The target was a bacterial nucleotidyltransferase.

Target sequence: MSNDIRWQQRFFNYQKALKQLKAGVDLSAQRELSLLEKQGIIQAFEYTHELAWKTMKDFLDYKGSTEQIYGSKDATRQAFLMGLIAHGEDWMRMILSRNLTSHTYDEKTVEEIVNEVLGNYSFRFEELEQKLSTLLKEESL

Starting minibinder: MKKLSKEEYKEILKEFNKKYRKKFWKKFKKMDEQFGGGDFEAMEKHMIEFFEARIKYVEEKRKR

This is the structural model for those sequences.
């Protein structure tokens, strides 16, 4: 039987997206990335972040949050206040970086985003994955 | 094939984004919403197609 709880359904997709992003992070630890590979990491960051904040929104909705969530900034703020995520400033910077991905025709912008993904955002995504995995196990008990 | 300068590459990608980026993300978000997180295999294929379309767009501009 497939899972019918919305935040858990999206969480499984989030895990798959994060696995692909981590493969890019692992590659970067082995050698210098080509421009094409940097673009691939940025794309992986884009959809991992999209799934992350929507999973947070689905979770908050599932737990009966009374505040309306109108986008990634609202989801991030409420997730931080609820204790679903730590490092709120890093998550807010992630939203700015996500907006900058429309300017990846600019080499300086590409380098800035990739450096933040490899050195910061990938760890934030892993922290969220672990937190939600723990909550998933608690729900099934 | 002509090797692109940094400035030429930048302008080609800017043009690509102007033409296709909004359509791509609109479809991704629709797929994600339709399935409560979507069918990841279908969403991944869509992401790969967009990535490949970018490569093809740059290559076609290099031939001109």
């Amino acid at each position: 039987m497939s899972n019918d709880i919305r935040w858990q359904q999206r969480f499984f997709n989030y895990q798959k997206a994060l696995k692909q992003l981590k493969a890019g992070v692992d590659l970067s630890a082995q050698r210098e990335l080509s421009l094409l590979e940097k673009q691939g990491i940025i794309q992986a960051f884009e959809y991992t972040h999209e799934l992350a904040w929507k999973t947070m929104k689905d979770f908050l909705d599932y737990k009966g949050s009374t505040e309306q969530i109108y986008g990634s900034k609202d989801a991030t703020r409420q997730a931080f206040l609820m204790g679903l995520i730590a490092h709120g400033e890093d998550w807010m910077r992630m939203i700015l970086s996500r907006n900058l991905t429309s300017h990846t025709y600019d080499e300086k912008t590409v380098e800035e985003i990739v450096n933040e993904v490899l050195g910061n955002y990938s760890f934030r995504f892993e922290e969220l994955e672990q937190k939600l995995s723990t909550l998933l196990k608690e729900e099934s008990l | 094939m002509k090797k692109l300068s940094k400035e030429e590459y930048k302008e080609i990608l800017k043009e690509f984004n102007k033409k296709y980026r909004k359509k791509f993300w609109k479809k991704f978000k629709k797929m994600d919403e339709q399935f409560g997180g979507g069918d990841f295999e279908a969403m991944e294929k869509h992401m790969i197609e967009f990535f490949e379309a970018r490569i093809k767009y740059v290559e076609e501009k290099r031939k001109r």

Every structure here, and every gain, loss or tie, was computed rather than measured.

The first mutant combined R21P and R54E. In the starting binder, our first reference, R21 formed a salt bridge with the target's E46, hydrogen-bonded to T101 and touched S102, while binder R54 hydrogen-bonded to the target's Q39. Predicted affinity fell sharply, and the model could not place the binder reliably. Proline probably disrupted the first helix, though the charge reversal in the second may also have mattered.

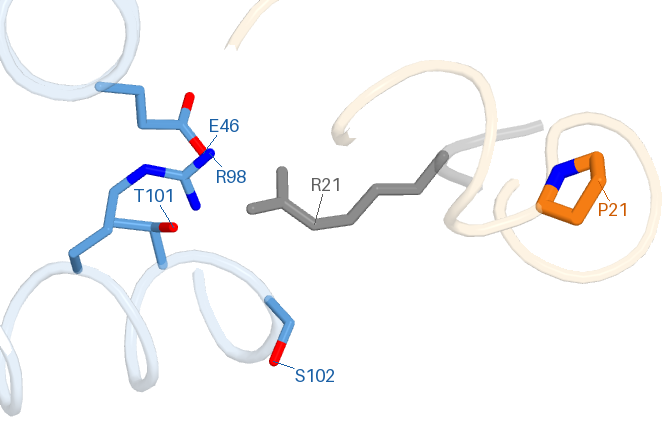
R21P laid onto the reference pose, with the old side chain gray, the new one orange, and target residues E46, R98, T101 and S102 blue. Only one of the repeated predictions is pictured each time, with dashes for its possible hydrogen bonds; the text follows the consensus of the predictions, so the two can differ.

Next came L13F and F40W, one on each helix. L13 had rested against the target's Y105, and F40 against its N13, K16 and A17. This mutant came out far ahead in the prediction and became the reference. F13 reached the target's T104 as well as Y105, while W40 kept the same partners. Larger aromatic side chains plausibly buried more surface, but the credit could not be divided.

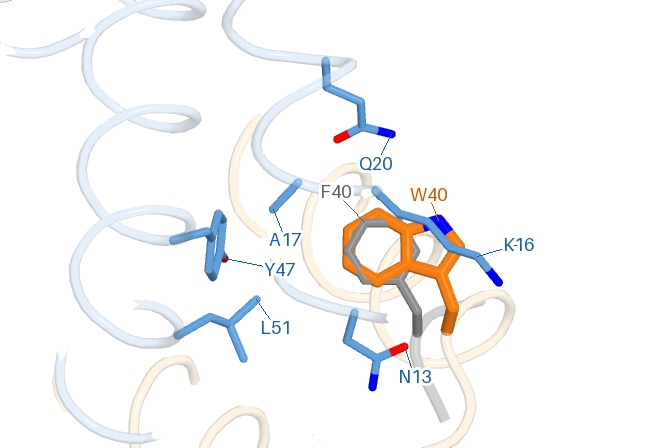
F40W beside target residues N13, K16, A17, Q20, Y47 and L51.

K10V and R21H altered the first helix, where K10 touched the target's Y105 and R21 paired with its E46. The prediction was essentially level, so the reference stayed. V10 met the target's D106 and E107, and H21 hydrogen-bonded to its E46 and the T101 backbone. Histidine may have covered much of arginine's polar role.

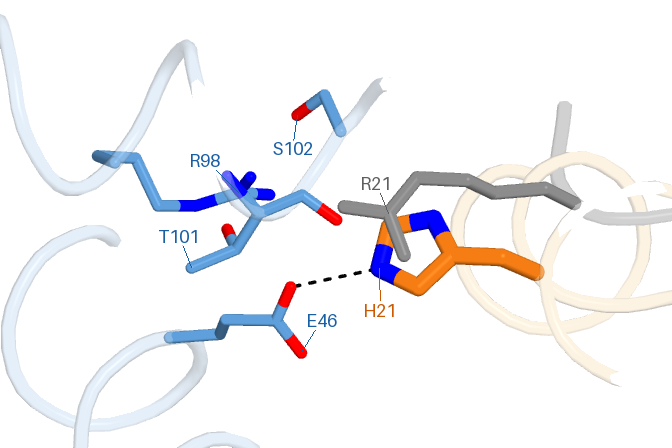
R21H with target residues E46, R98, T101 and S102.

On the second helix, F50G was paired with F51L. F50 had only grazed the target's Q43 and Y47, whereas F51 lay across its L36, Q39, G40 and Q43. The mutant ranked far lower. Of those partners L51 kept only Q43, which G50 scarcely reached. Leucine was probably too small to cover the patch, and glycine may have loosened the helix.

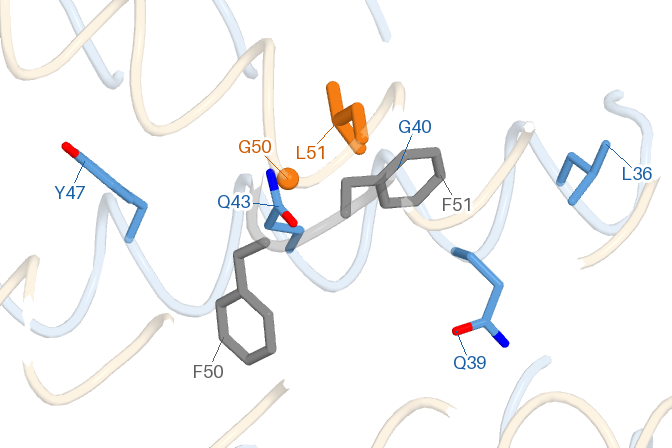
F51L and F50G facing target residues L36, Q39, G40, Q43 and Y47.

Q34S changed the loop between the helices, where Q34 made a backbone hydrogen bond with the target's R6. It was computed to be unfavorable. S34 found no lasting partner, and the binder's neighboring E33 lost its salt bridge to R6, suggesting that glutamine helped position this stretch.

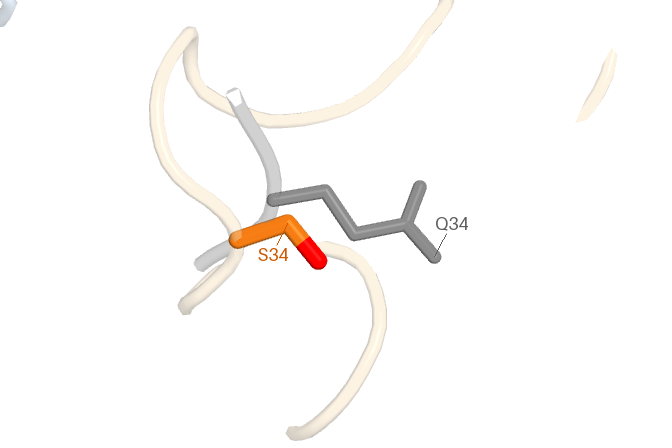
Q34S, with no target residue near enough to draw.

N17S came with F50Y. On the first helix, N17 had hydrogen-bonded to the backbone of the target's S102, while F50 sat at the edge of the interface. Predicted affinity fell. S17 merely brushed S102, perhaps being too short to make the bond, and Y50 gained no firm contact from its hydroxyl.

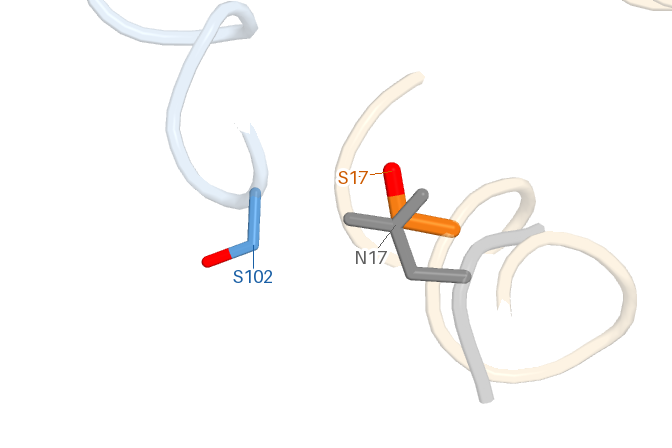
N17S near the target's S102.

Then came G37N and M47W. In the loop, G37 made a backbone hydrogen bond with the target's N13. On the second helix, M47 made one with the target's Q43 and leaned on its Y47. The mutant was much less likely to bind, by the model. W47 added contacts with the target's A17, Q20 and A44, but binder positions 37 and 38 both lost their bonds to N13. Either replacing the flexible glycine or wedging in tryptophan could have displaced the loop.

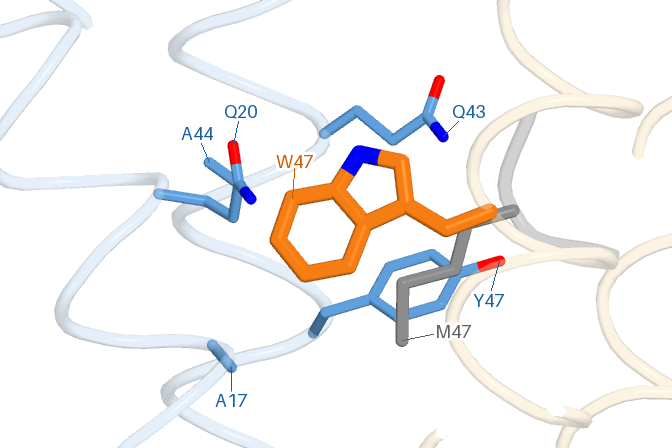
M47W among target residues A17, Q20, Q43, A44 and Y47.

F50L and F51I replaced the peripheral F50 and the F51 ring lying over the target's G40. This pair came out far behind in the prediction. L50 settled against the target's Q43, but I51 hardly reached the surface. As with leucine earlier, a branched aliphatic side chain seemed a poor substitute for the broad ring at 51.

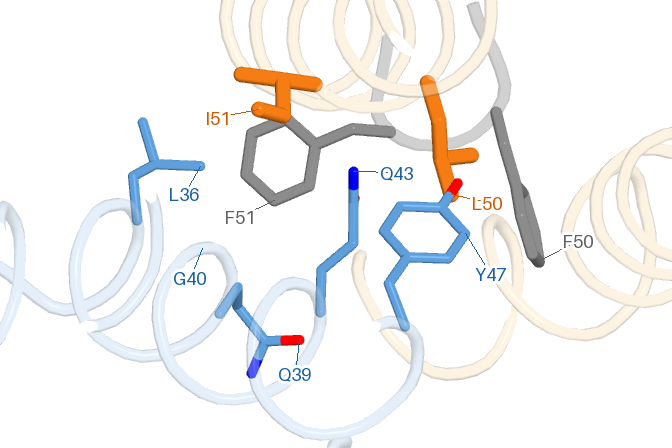
F51I and F50L opposite target residues L36, Q39, G40, Q43 and Y47.

F28M, alone, replaced a first-helix ring that rested on the target's Y47 and E50. Predicted affinity fell steeply. M28 held only Y47, and the binder's W25 lost contact with that tyrosine. The rigid phenylalanine probably organized an aromatic cluster that flexible methionine could not maintain.

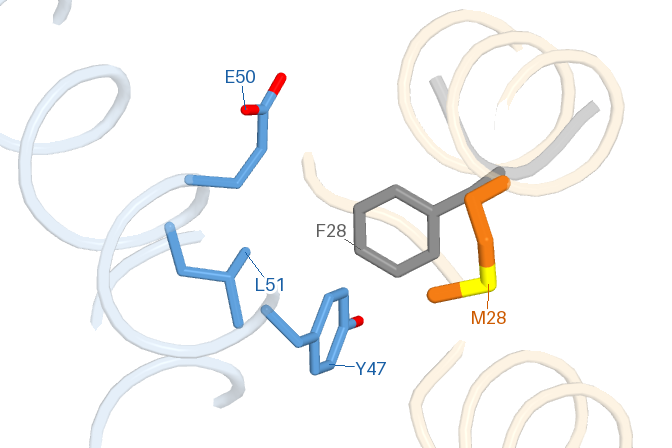
F28M with target residues Y47, E50 and L51.

K10Y, also alone, replaced the lysine lying against the target's Y105. It ranked higher and became the reference. Y10 spread over the target's L35, D106, E107 and V110, while binder F13 shifted from the target's T104 and Y105 to L35 and L36. The ring likely suited this partly hydrophobic patch better than lysine, despite the nearby acids.

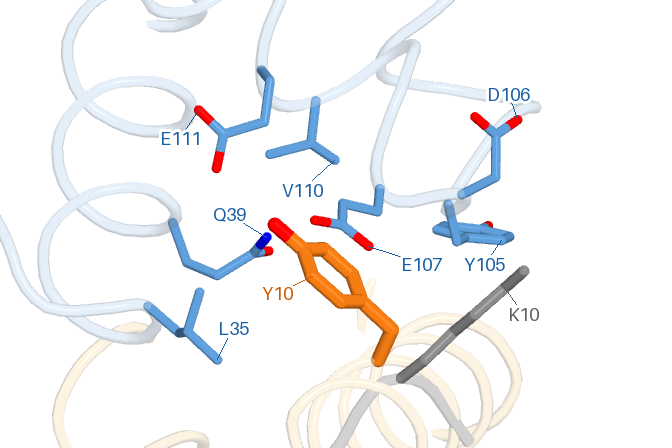
K10Y, with the old binder laid onto the new pose, near target residues L35, Y105, D106, E107 and V110.

Y10H and R54I changed that tyrosine and an arginine now resting on the target's L36 and Q39. The mutant came out behind in the prediction. H10 retained the target's E107 and V110 but lost L35 and D106, and I54 made only glancing contact. Both replacements may have lacked reach.

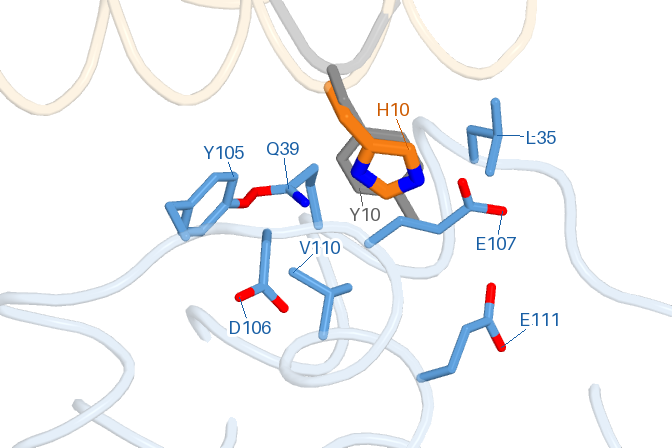
Y10H near target residues L35, D106, E107 and V110.

K29R was combined with M47I. K29, on the first helix, had only skimmed the target's E50, while M47 still engaged its Q43 and Y47. Predicted affinity rose, and both mutations were carried forward. R29 formed a salt bridge with E50, despite the target's positive K54 and R98 nearby. I47 stayed on the target's Y47 but lost the backbone bond to Q43. The salt bridge was a plausible cause, though neither mutation was tested alone.

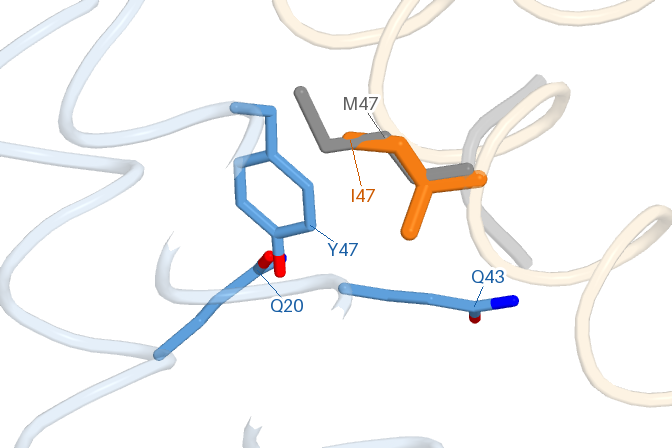
M47I beside target residues Q20, Q43 and Y47.

F51L and R54V followed, at a point when F51 covered the target's G40 and R54 lay along its L36 and Q39. They were computed to be strongly unfavorable. Both new side chains were left with faint contacts, again suggesting that short aliphatic residues could not span this gap.

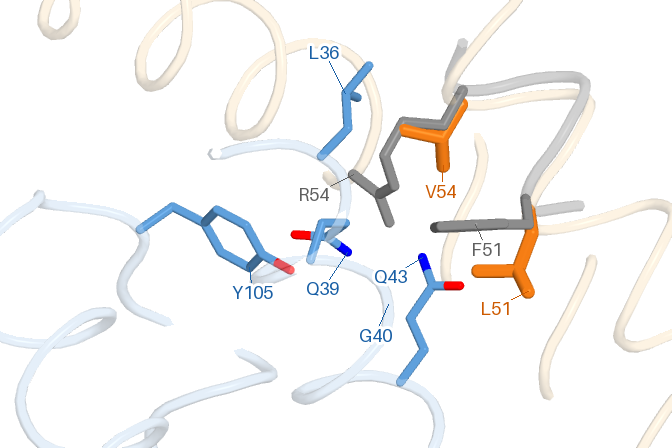
R54V and F51L with target residues L36, Q39, G40, Q43 and Y105.

W40F restored a starting residue, alongside F50Y. W40 had touched the target's N13, K16 and A17, and F50 now sat against its Q43. The mutant ranked lower. Yet both positions kept their partners, and F40 added a backbone hydrogen bond with N13, so the contacts did not explain the decline.

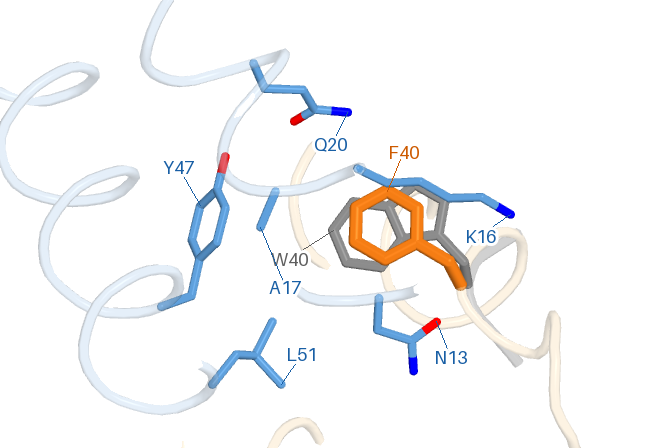
W40F near target residues N13, K16, A17 and Q20.

D32Y removed an aspartate near the end of the first helix that formed a salt bridge with the target's R10 and a backbone hydrogen bond with its R6. By the model, binding became far less likely, and no dependable pose emerged. A bulky neutral ring presumably fitted poorly where a small acid had met positive charge.

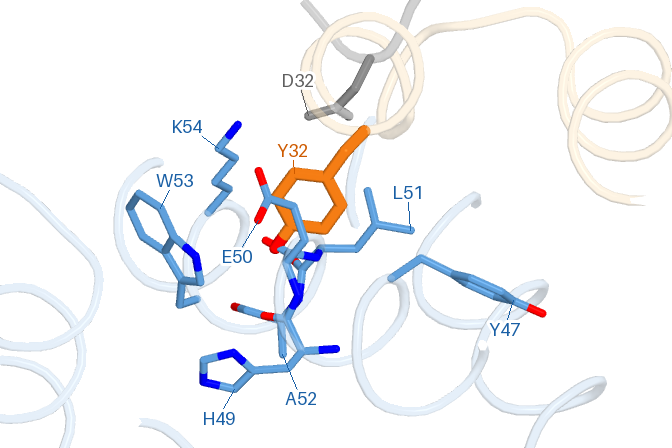
D32Y laid onto the reference pose, with target residues including Y47, E50, L51 and K54.

N17F and G38D changed an asparagine touching the target's Y105 and a loop glycine with a backbone hydrogen bond to its N13. Predicted affinity fell by a wide margin. F17 kept Y105 and added the target's Q39, but D38 lost the hydrogen bond and only grazed the target's F12. The loop may have needed glycine's backbone freedom, although N17F could have contributed.

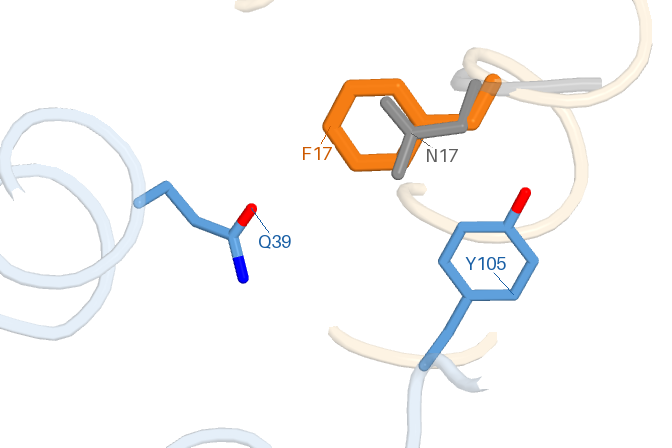
N17F with target residues Q39 and Y105.

The best design overall carried K10Y, L13F, K29R, F40W and M47I. It ranked far higher than the start, with a confidently predicted interface.

Final sequence: MKKLSKEEYYEIFKEFNKKYRKKFWKKFRKMDEQFGGGDWEAMEKHIIEFFEARIKYVEEKRKR

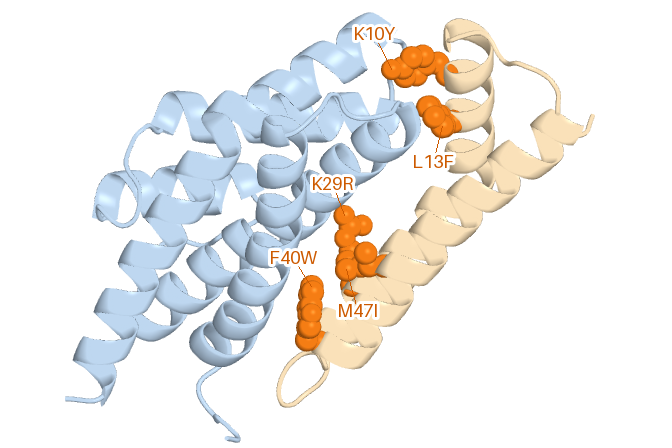
The final complex, with the target pale blue, the binder pale orange, and side chains that differ from the start as orange spheres.

So what did this target want from a binder? The predictions favored aromatic side chains along both helices. The binder's Y10 and F13 covered the region around the target's L35, W25 and F28 gathered at its Y47, W40 lay against its N13, K16 and A17, and F51 covered its G40. The evidence was cleanest for Y10 and F28, where single mutations isolated the effect. At binder position 47, a modest hydrophobic residue sufficed.

Around those rings, the predictions favored matched charges, with the binder's R21, R29 and D32 facing the target's E46, E50 and R10, respectively, though histidine appeared tolerable at 21. They also favored keeping the binder's N17, the long R54, and Q34, G37 and G38 in a loop held by backbone hydrogen bonds.

The clearest things to avoid were trading the ring at 28 for methionine, the acid at 32 for tyrosine, or the glutamine at 34 for serine. On the less direct evidence of paired mutations, the predictions also disfavored proline or glycine within the helices, small aliphatic residues at 51 and 54, tyrosine at 50, and replacing the loop glycines at 37 and 38.